# Shaping a minibinder against YtkD

The surface this binder covers includes a recess lined with glutamates and hydrophobic side chains, a proline-rich stretch running into a helix, and the target's N-terminus. The target is YtkD, a putative 8-oxo-dGTP diphosphatase from Bacillota. Nothing here is measured: structures and outcomes alike are model predictions.

Target sequence: MIKVNFYDLNEELNSKLLYAVIMARYKGKWIFVKHKERTTWEIPGGHREENEYINNAASRELFEETGAKCFDIKPVCIYSVDNGESETFGQLFCAEITHLEELPDSEIGEIKLFDSIPKNLTYPLIQPHLFKKVEKYYTLDINRSEKFICRRNQQQQ

Starting binder: QRRFGEFYSQEENPEKVMKYMLEFLMENSKDPAKKARYQALYDRVEAGEANEALADEIIDLYWEELDAQ

Each mutant is compared with the baseline, the best design so far. Residues belong to the 69-residue binder unless assigned to the target.

## Mutant 1

Is predicted binding tighter or looser with alanine in place of Gly5, glutamate in place of Gln10 and tyrosine in place of Glu23?

Result: Much looser, by prediction. In the baseline's N-terminal loop, Gln10 pairs backbones with target Thr122 and rests on target Pro124, while Gly5 and Glu23 contribute little contact. The mutant cannot be placed reliably, leaving the cause open.

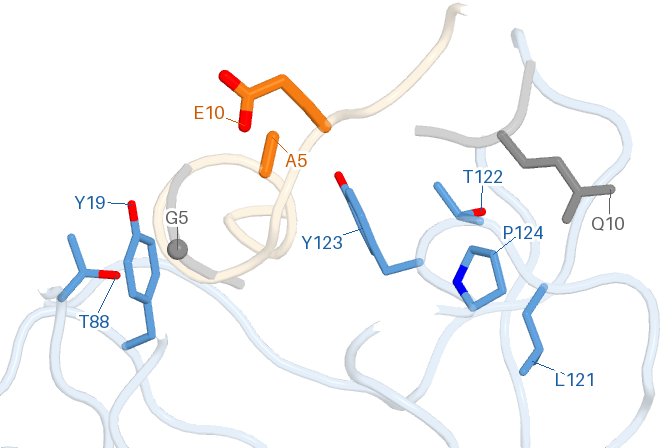
Glutamate in place of Gln10 and alanine in place of Gly5, overlaid on the baseline pose near target Thr122 and Tyr123, with old side chains gray, new ones orange and target residues blue. The close-ups each come from a single predicted structure, whose polar contacts are dashed; only those that persist from model to model count as bonds in the text.

## Mutant 2

How would arginine in place of Met21, leucine in place of Phe24 and histidine in place of Tyr62 change engagement?

Result: Modelled engagement weakens greatly. These helical residues originally cover target Pro124 and His129. No dependable pose emerges, but more polar side chains plausibly suit the proline ring poorly.

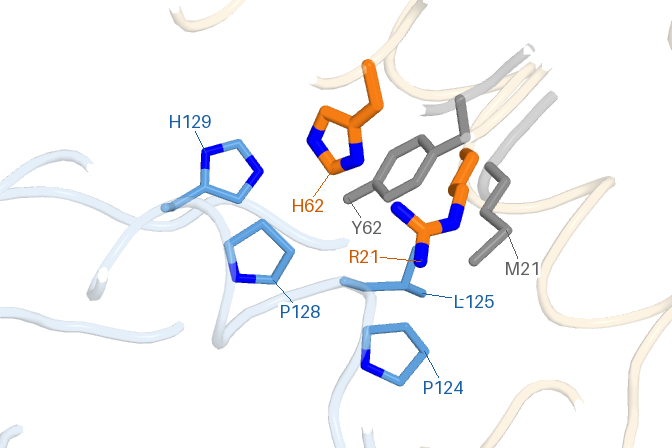
Histidine in place of Tyr62 and arginine in place of Met21, near target Pro124.

## Mutant 3

Would tryptophan in place of Gln1 and leucine in place of Arg2 be a step backward?

Result: Yes, predicted binding worsens sharply. Gln1 has no steady partner, and Arg2 only grazes target Tyr19 and Tyr123. Such sparse contacts cannot explain the loss, and the mutant's placement is uncertain.

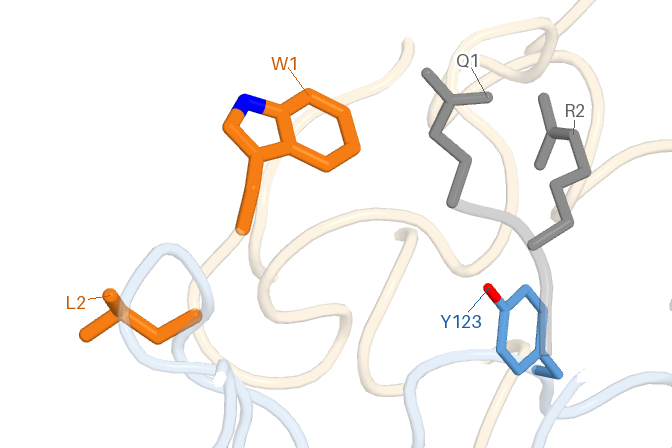
Tryptophan in place of Gln1 and leucine in place of Arg2, overlaid near target Tyr123.

## Mutant 4

Would tryptophan in place of Arg3, phenylalanine in place of Tyr20 and glutamate in place of Trp63 mature affinity?

Result: No, computed affinity erodes. Trp3 packs widely but forfeits salt bridges to target Glu42 and Glu65. In helix 3, Glu63 pairs with target Lys119 but abandons target Ile117, Leu121 and Pro128. Phe20 loses target Met1. Any of these losses could matter.

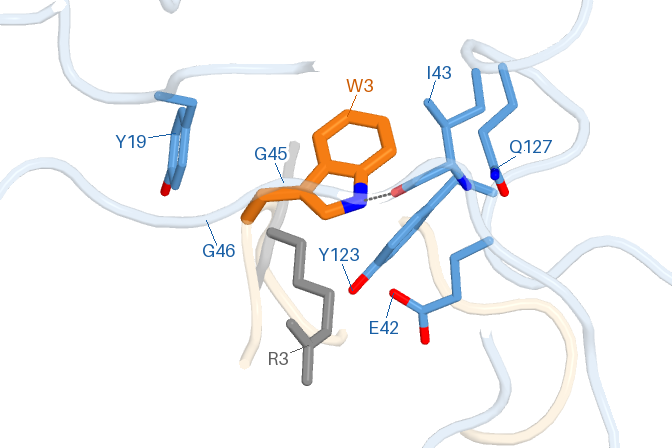
Tryptophan in place of Arg3, among target Tyr19, Glu42 and Tyr123.

## Mutant 5

True or false: aspartate in place of Phe7 and leucine in place of Tyr20 loosen predicted binding.

Result: False; predicted binding tightens, making this the baseline. Asp7 has no steady partner. In helix 1, Leu20 keeps only target Leu125, which Tyr62 now also reaches. Removing a little-used hydrophobic ring from the loop may help, as may the repacking.

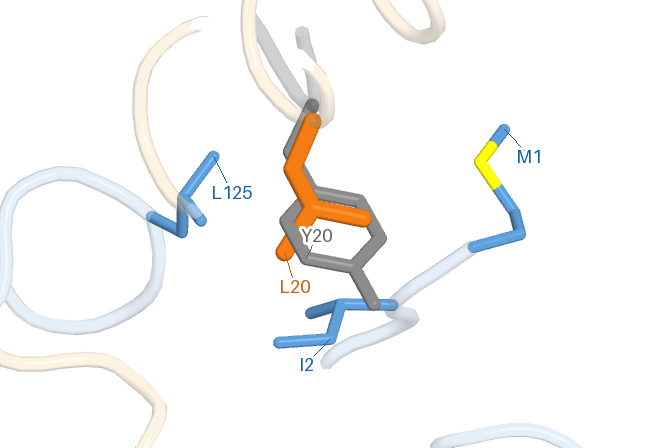
Leucine in place of Tyr20, beside target Met1, Ile2 and Leu125.

## Mutant 6

Is binding lost with proline in place of Phe4, phenylalanine in place of Glu6 and tyrosine in place of Leu20?

Result: Yes, modelled binding declines. Phe6 takes over target Tyr123 from Phe4, and Tyr20 regains target Met1 and Ile2. That apparently fails to offset losing Glu6's salt bridge to target Arg38 and Tyr62's contact with target Leu125.

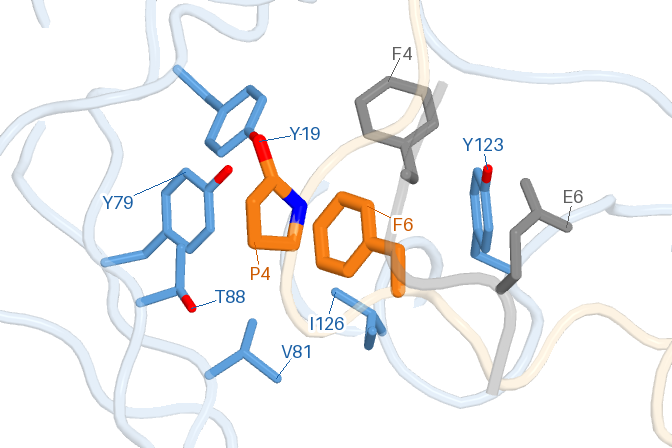
Proline in place of Phe4 and phenylalanine in place of Glu6, overlaid near target Tyr19 and Tyr123.

## Mutant 7

Is predicted binding tighter or looser with asparagine in place of Arg2, phenylalanine in place of Gln10 and asparagine in place of Leu66?

Result: Far looser in the model. Asn2 gains target Tyr123, but Phe10 drops a hydrogen bond to target Leu121. In helix 3, Asn66 leaves target Pro128 and Tyr62 stops packing against target Pro124. Uncovering those prolines may be costly.

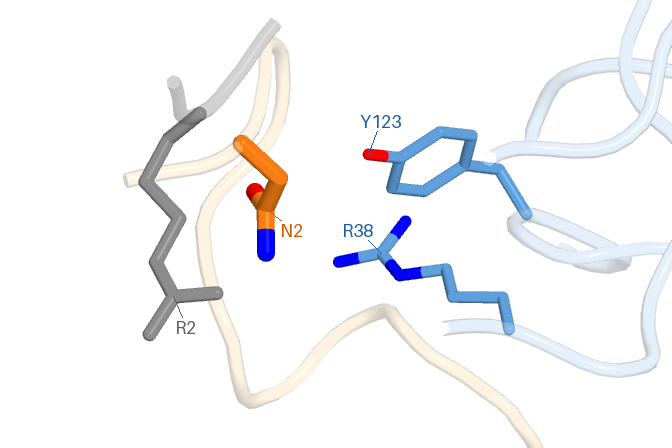
Asparagine in place of Arg2, near target Arg38 and Tyr123.

## Mutant 8

How would phenylalanine in place of Leu20 and glutamine in place of Leu66 change engagement?

Result: Predicted engagement weakens severely. The baseline's leucines meet target Leu125 and Pro128, respectively. Polar glutamine may match the proline badly, though without a trustworthy pose this is conjecture.

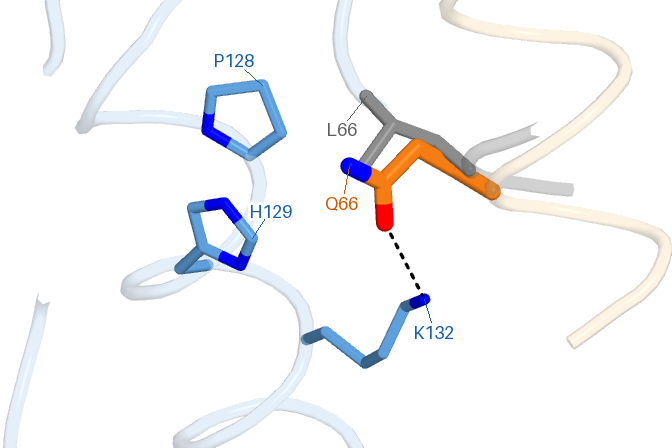
Glutamine in place of Leu66, near target Pro128 and Lys132.

## Mutant 9

Would glycine in place of Glu11 and aspartate in place of Leu66 be a step backward?

Result: Yes, computed binding worsens greatly. The pose is unresolved, but glycine removes the loop side chain that hydrogen-bonds to target Thr39, and aspartate puts charge where leucine covers target Pro128. Both could hurt.

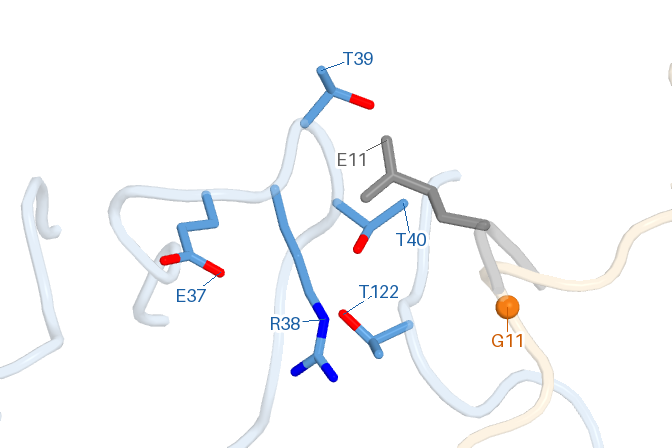
Glycine in place of Glu11, overlaid near target Arg38, Thr39 and Thr40.

## Mutant 10

Would leucine in place of Gln10, tyrosine in place of Phe24 and glutamate in place of Asp67 mature affinity?

Result: Yes, predicted affinity matures, and all three carry forward. Leu10 gives up the hydrogen bond to target Leu121 but keeps target Thr122 and Pro124. Tyr24 lies more fully against target His129, Leu20 reaches target Met1, and Glu67 stays peripheral. Better helix 1 packing may contribute.

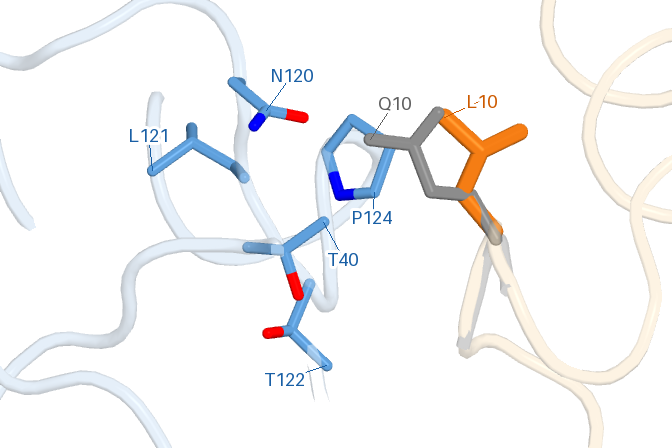
Leucine in place of Gln10, beside target Leu121, Thr122 and Pro124.

## Mutant 11

True or false: arginine in place of Tyr8, lysine in place of Glu11 and aspartate in place of Glu67 loosen predicted binding.

Result: True, predicted binding is far looser. The pose shifts, and the loop loses Tyr8's hold on target Ile2, Asn83 and Ile126, plus Glu11's bonds to target Thr39. Both new positive charges approach target Arg38, suggesting repulsion.

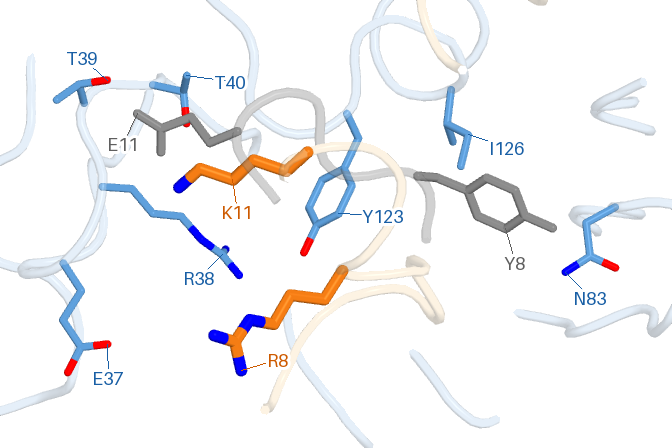
Arginine in place of Tyr8 and lysine in place of Glu11, near target Arg38.

## Mutant 12

Is binding lost with histidine in place of Arg3 and lysine in place of both Glu6 and Glu11?

Result: Yes, expected binding declines. His3 bonds to the target's backbone but lacks the salt bridges to target Glu42 and Glu65. The lysines surrender bonds to target Arg38 and Thr39. The loop's charges seem less well matched.

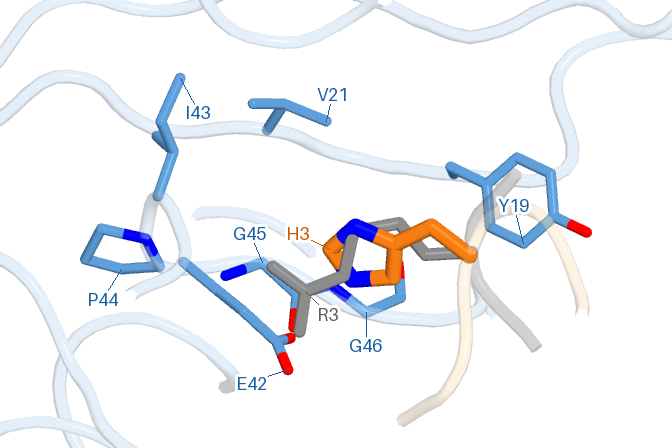
Histidine in place of Arg3, among target Tyr19, Glu42 and Gly45.

## Mutant 13

Is predicted binding tighter or looser with lysine in place of Arg2, alanine in place of Gly5 and aspartate in place of Tyr62?

Result: Much looser, as computed. Short, charged Asp62 loses tyrosine's hydrogen bond to target Pro124 and its packing there. Lys2 loses target Tyr19, and Arg3 slips from target Gly45, although Ala5's contacts are unchanged. Either region could be responsible.

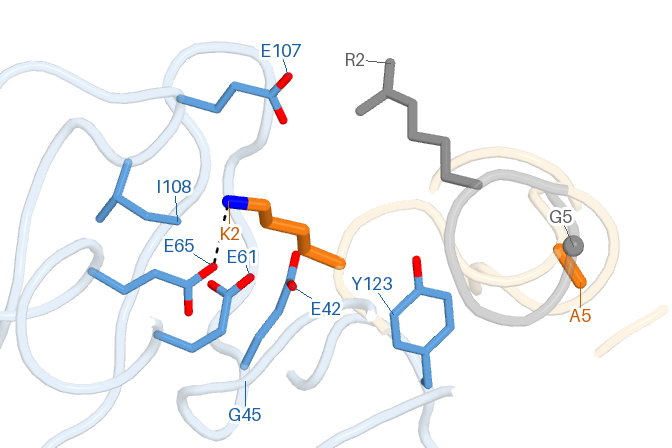
Lysine in place of Arg2 and alanine in place of Gly5, overlaid near target Gly45 and Tyr123.

## Mutant 14

How would glutamate in place of Arg3, tyrosine in place of Glu12 and valine in place of Leu20 change engagement?

Result: Modelled engagement weakens. Negative Glu3 cannot form salt bridges with target Glu42 and Glu65, and shorter Val20 misses target Met1. New hydrogen bonds, including Tyr12's to target Glu37, apparently do not compensate.

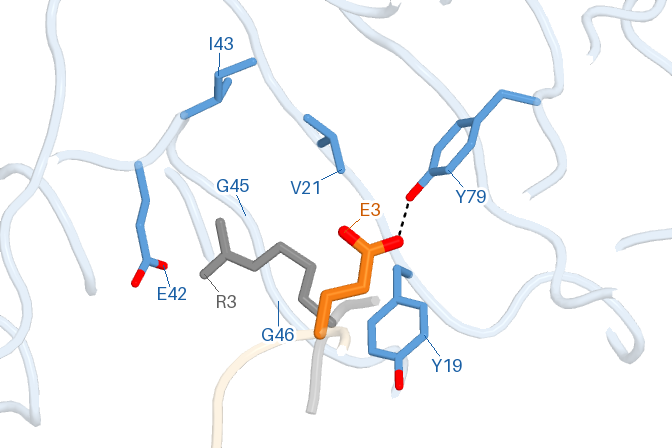
Glutamate in place of Arg3, near target Tyr19, Glu42 and Tyr79.

## Mutant 15

Would lysine in place of Leu10 and serine in place of Glu11 be a step backward?

Result: Yes, predicted binding worsens. Lys10 leaves target Pro124, and Ser11 releases target Arg38 through Thr40. Ser9 inherits the backbone bond to target Thr122, and Asp7 takes over Glu6's salt bridge, suggesting a loop that rearranges but only partly recovers.

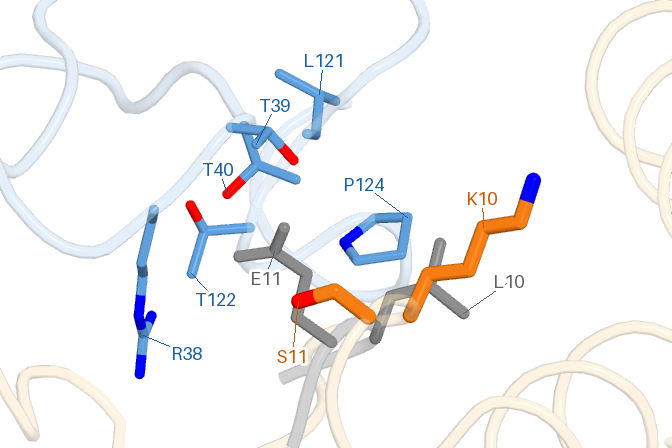
Lysine in place of Leu10 and serine in place of Glu11, near target Thr39 and Thr122.

## Mutant 16

Would valine in place of Gly5 and leucine in place of Val17 mature affinity?

Result: No, computed affinity erodes steeply. In helix 1, Leu17 adds contact with target Pro124, yet Arg3 loses target Glu65 and Phe4 loses target Tyr79. Branched valine may distort the neighbouring loop, though neither substitution is tested alone.

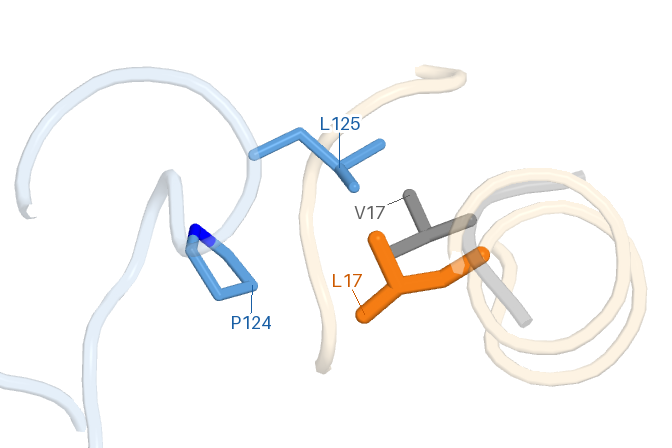
Leucine in place of Val17, beside target Pro124 and Leu125.

## Mutant 17

True or false: glutamine in place of Arg2, lysine in place of Arg3 and asparagine in place of Gly5 loosen predicted binding.

Result: False; modelled binding is tighter, and this becomes the baseline. Lys3 keeps both salt bridges and lies along target Glu42 through Gly45. Neutral Gln2 may relieve repulsion from target Arg38. Asn5 merely brushes the target and may tolerate glycine-like backbone angles.

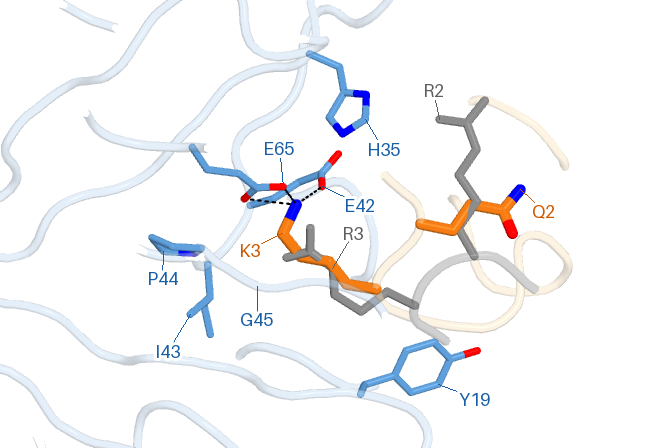
Glutamine in place of Arg2 and lysine in place of Arg3, near target Glu42 and Glu65.

## Mutant 18

Is binding lost with leucine in place of Gln2, glutamine in place of Leu10 and methionine in place of Gln69?

Result: Yes, predicted binding declines. Gln10 recovers its hydrogen bond to target Leu121, while Leu2 only skims the target and terminal Met69 finds no steady partner. The contacts do not explain the decline.

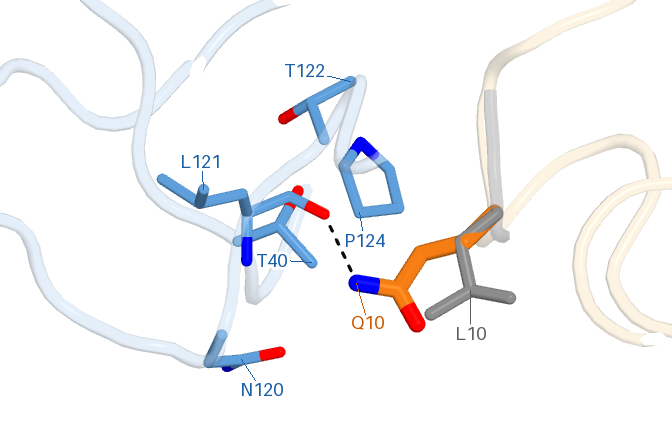
Glutamine in place of Leu10, beside target Leu121, Thr122 and Pro124.

## What does YtkD want from a binder?

Mutant 17 is the best design overall, with a confidently modelled interface and predicted binding far better than the start's. It carries Gln2, Lys3, Asn5, Asp7, Leu10, Leu20, Tyr24 and Glu67.

Final binder: QQKFNEDYSLEENPEKVMKLMLEYLMENSKDPAKKARYQALYDRVEAGEANEALADEIIDLYWEELEAQ

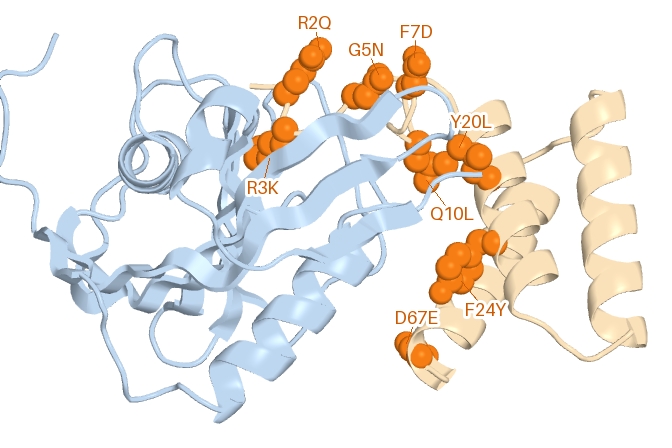
The final complex, with the target pale blue, the binder pale orange and substituted side chains as orange spheres.

Because substitutions come in groups, individual preferences are inferences. In the loop, the predictions favor a positive residue 3 for target Glu42 and Glu65, aromatics at 4 and 8 around target Ile126, and glutamates at 6 and 11 for target Arg38 and Thr39. Leucine suits position 10, whose backbone pairs with target Thr122.

On the helices, they favor largely hydrophobic cover: Met21 and Tyr62 on target Pro124, Leu20 on target Leu125, Trp63 and Leu66 on target Pro128, and Tyr24 on target His129.

They argue against positive charge near target Arg38, losing the charge at 3, alanine or valine at 5, and smaller polar or acidic replacements at 62, 63 and 66.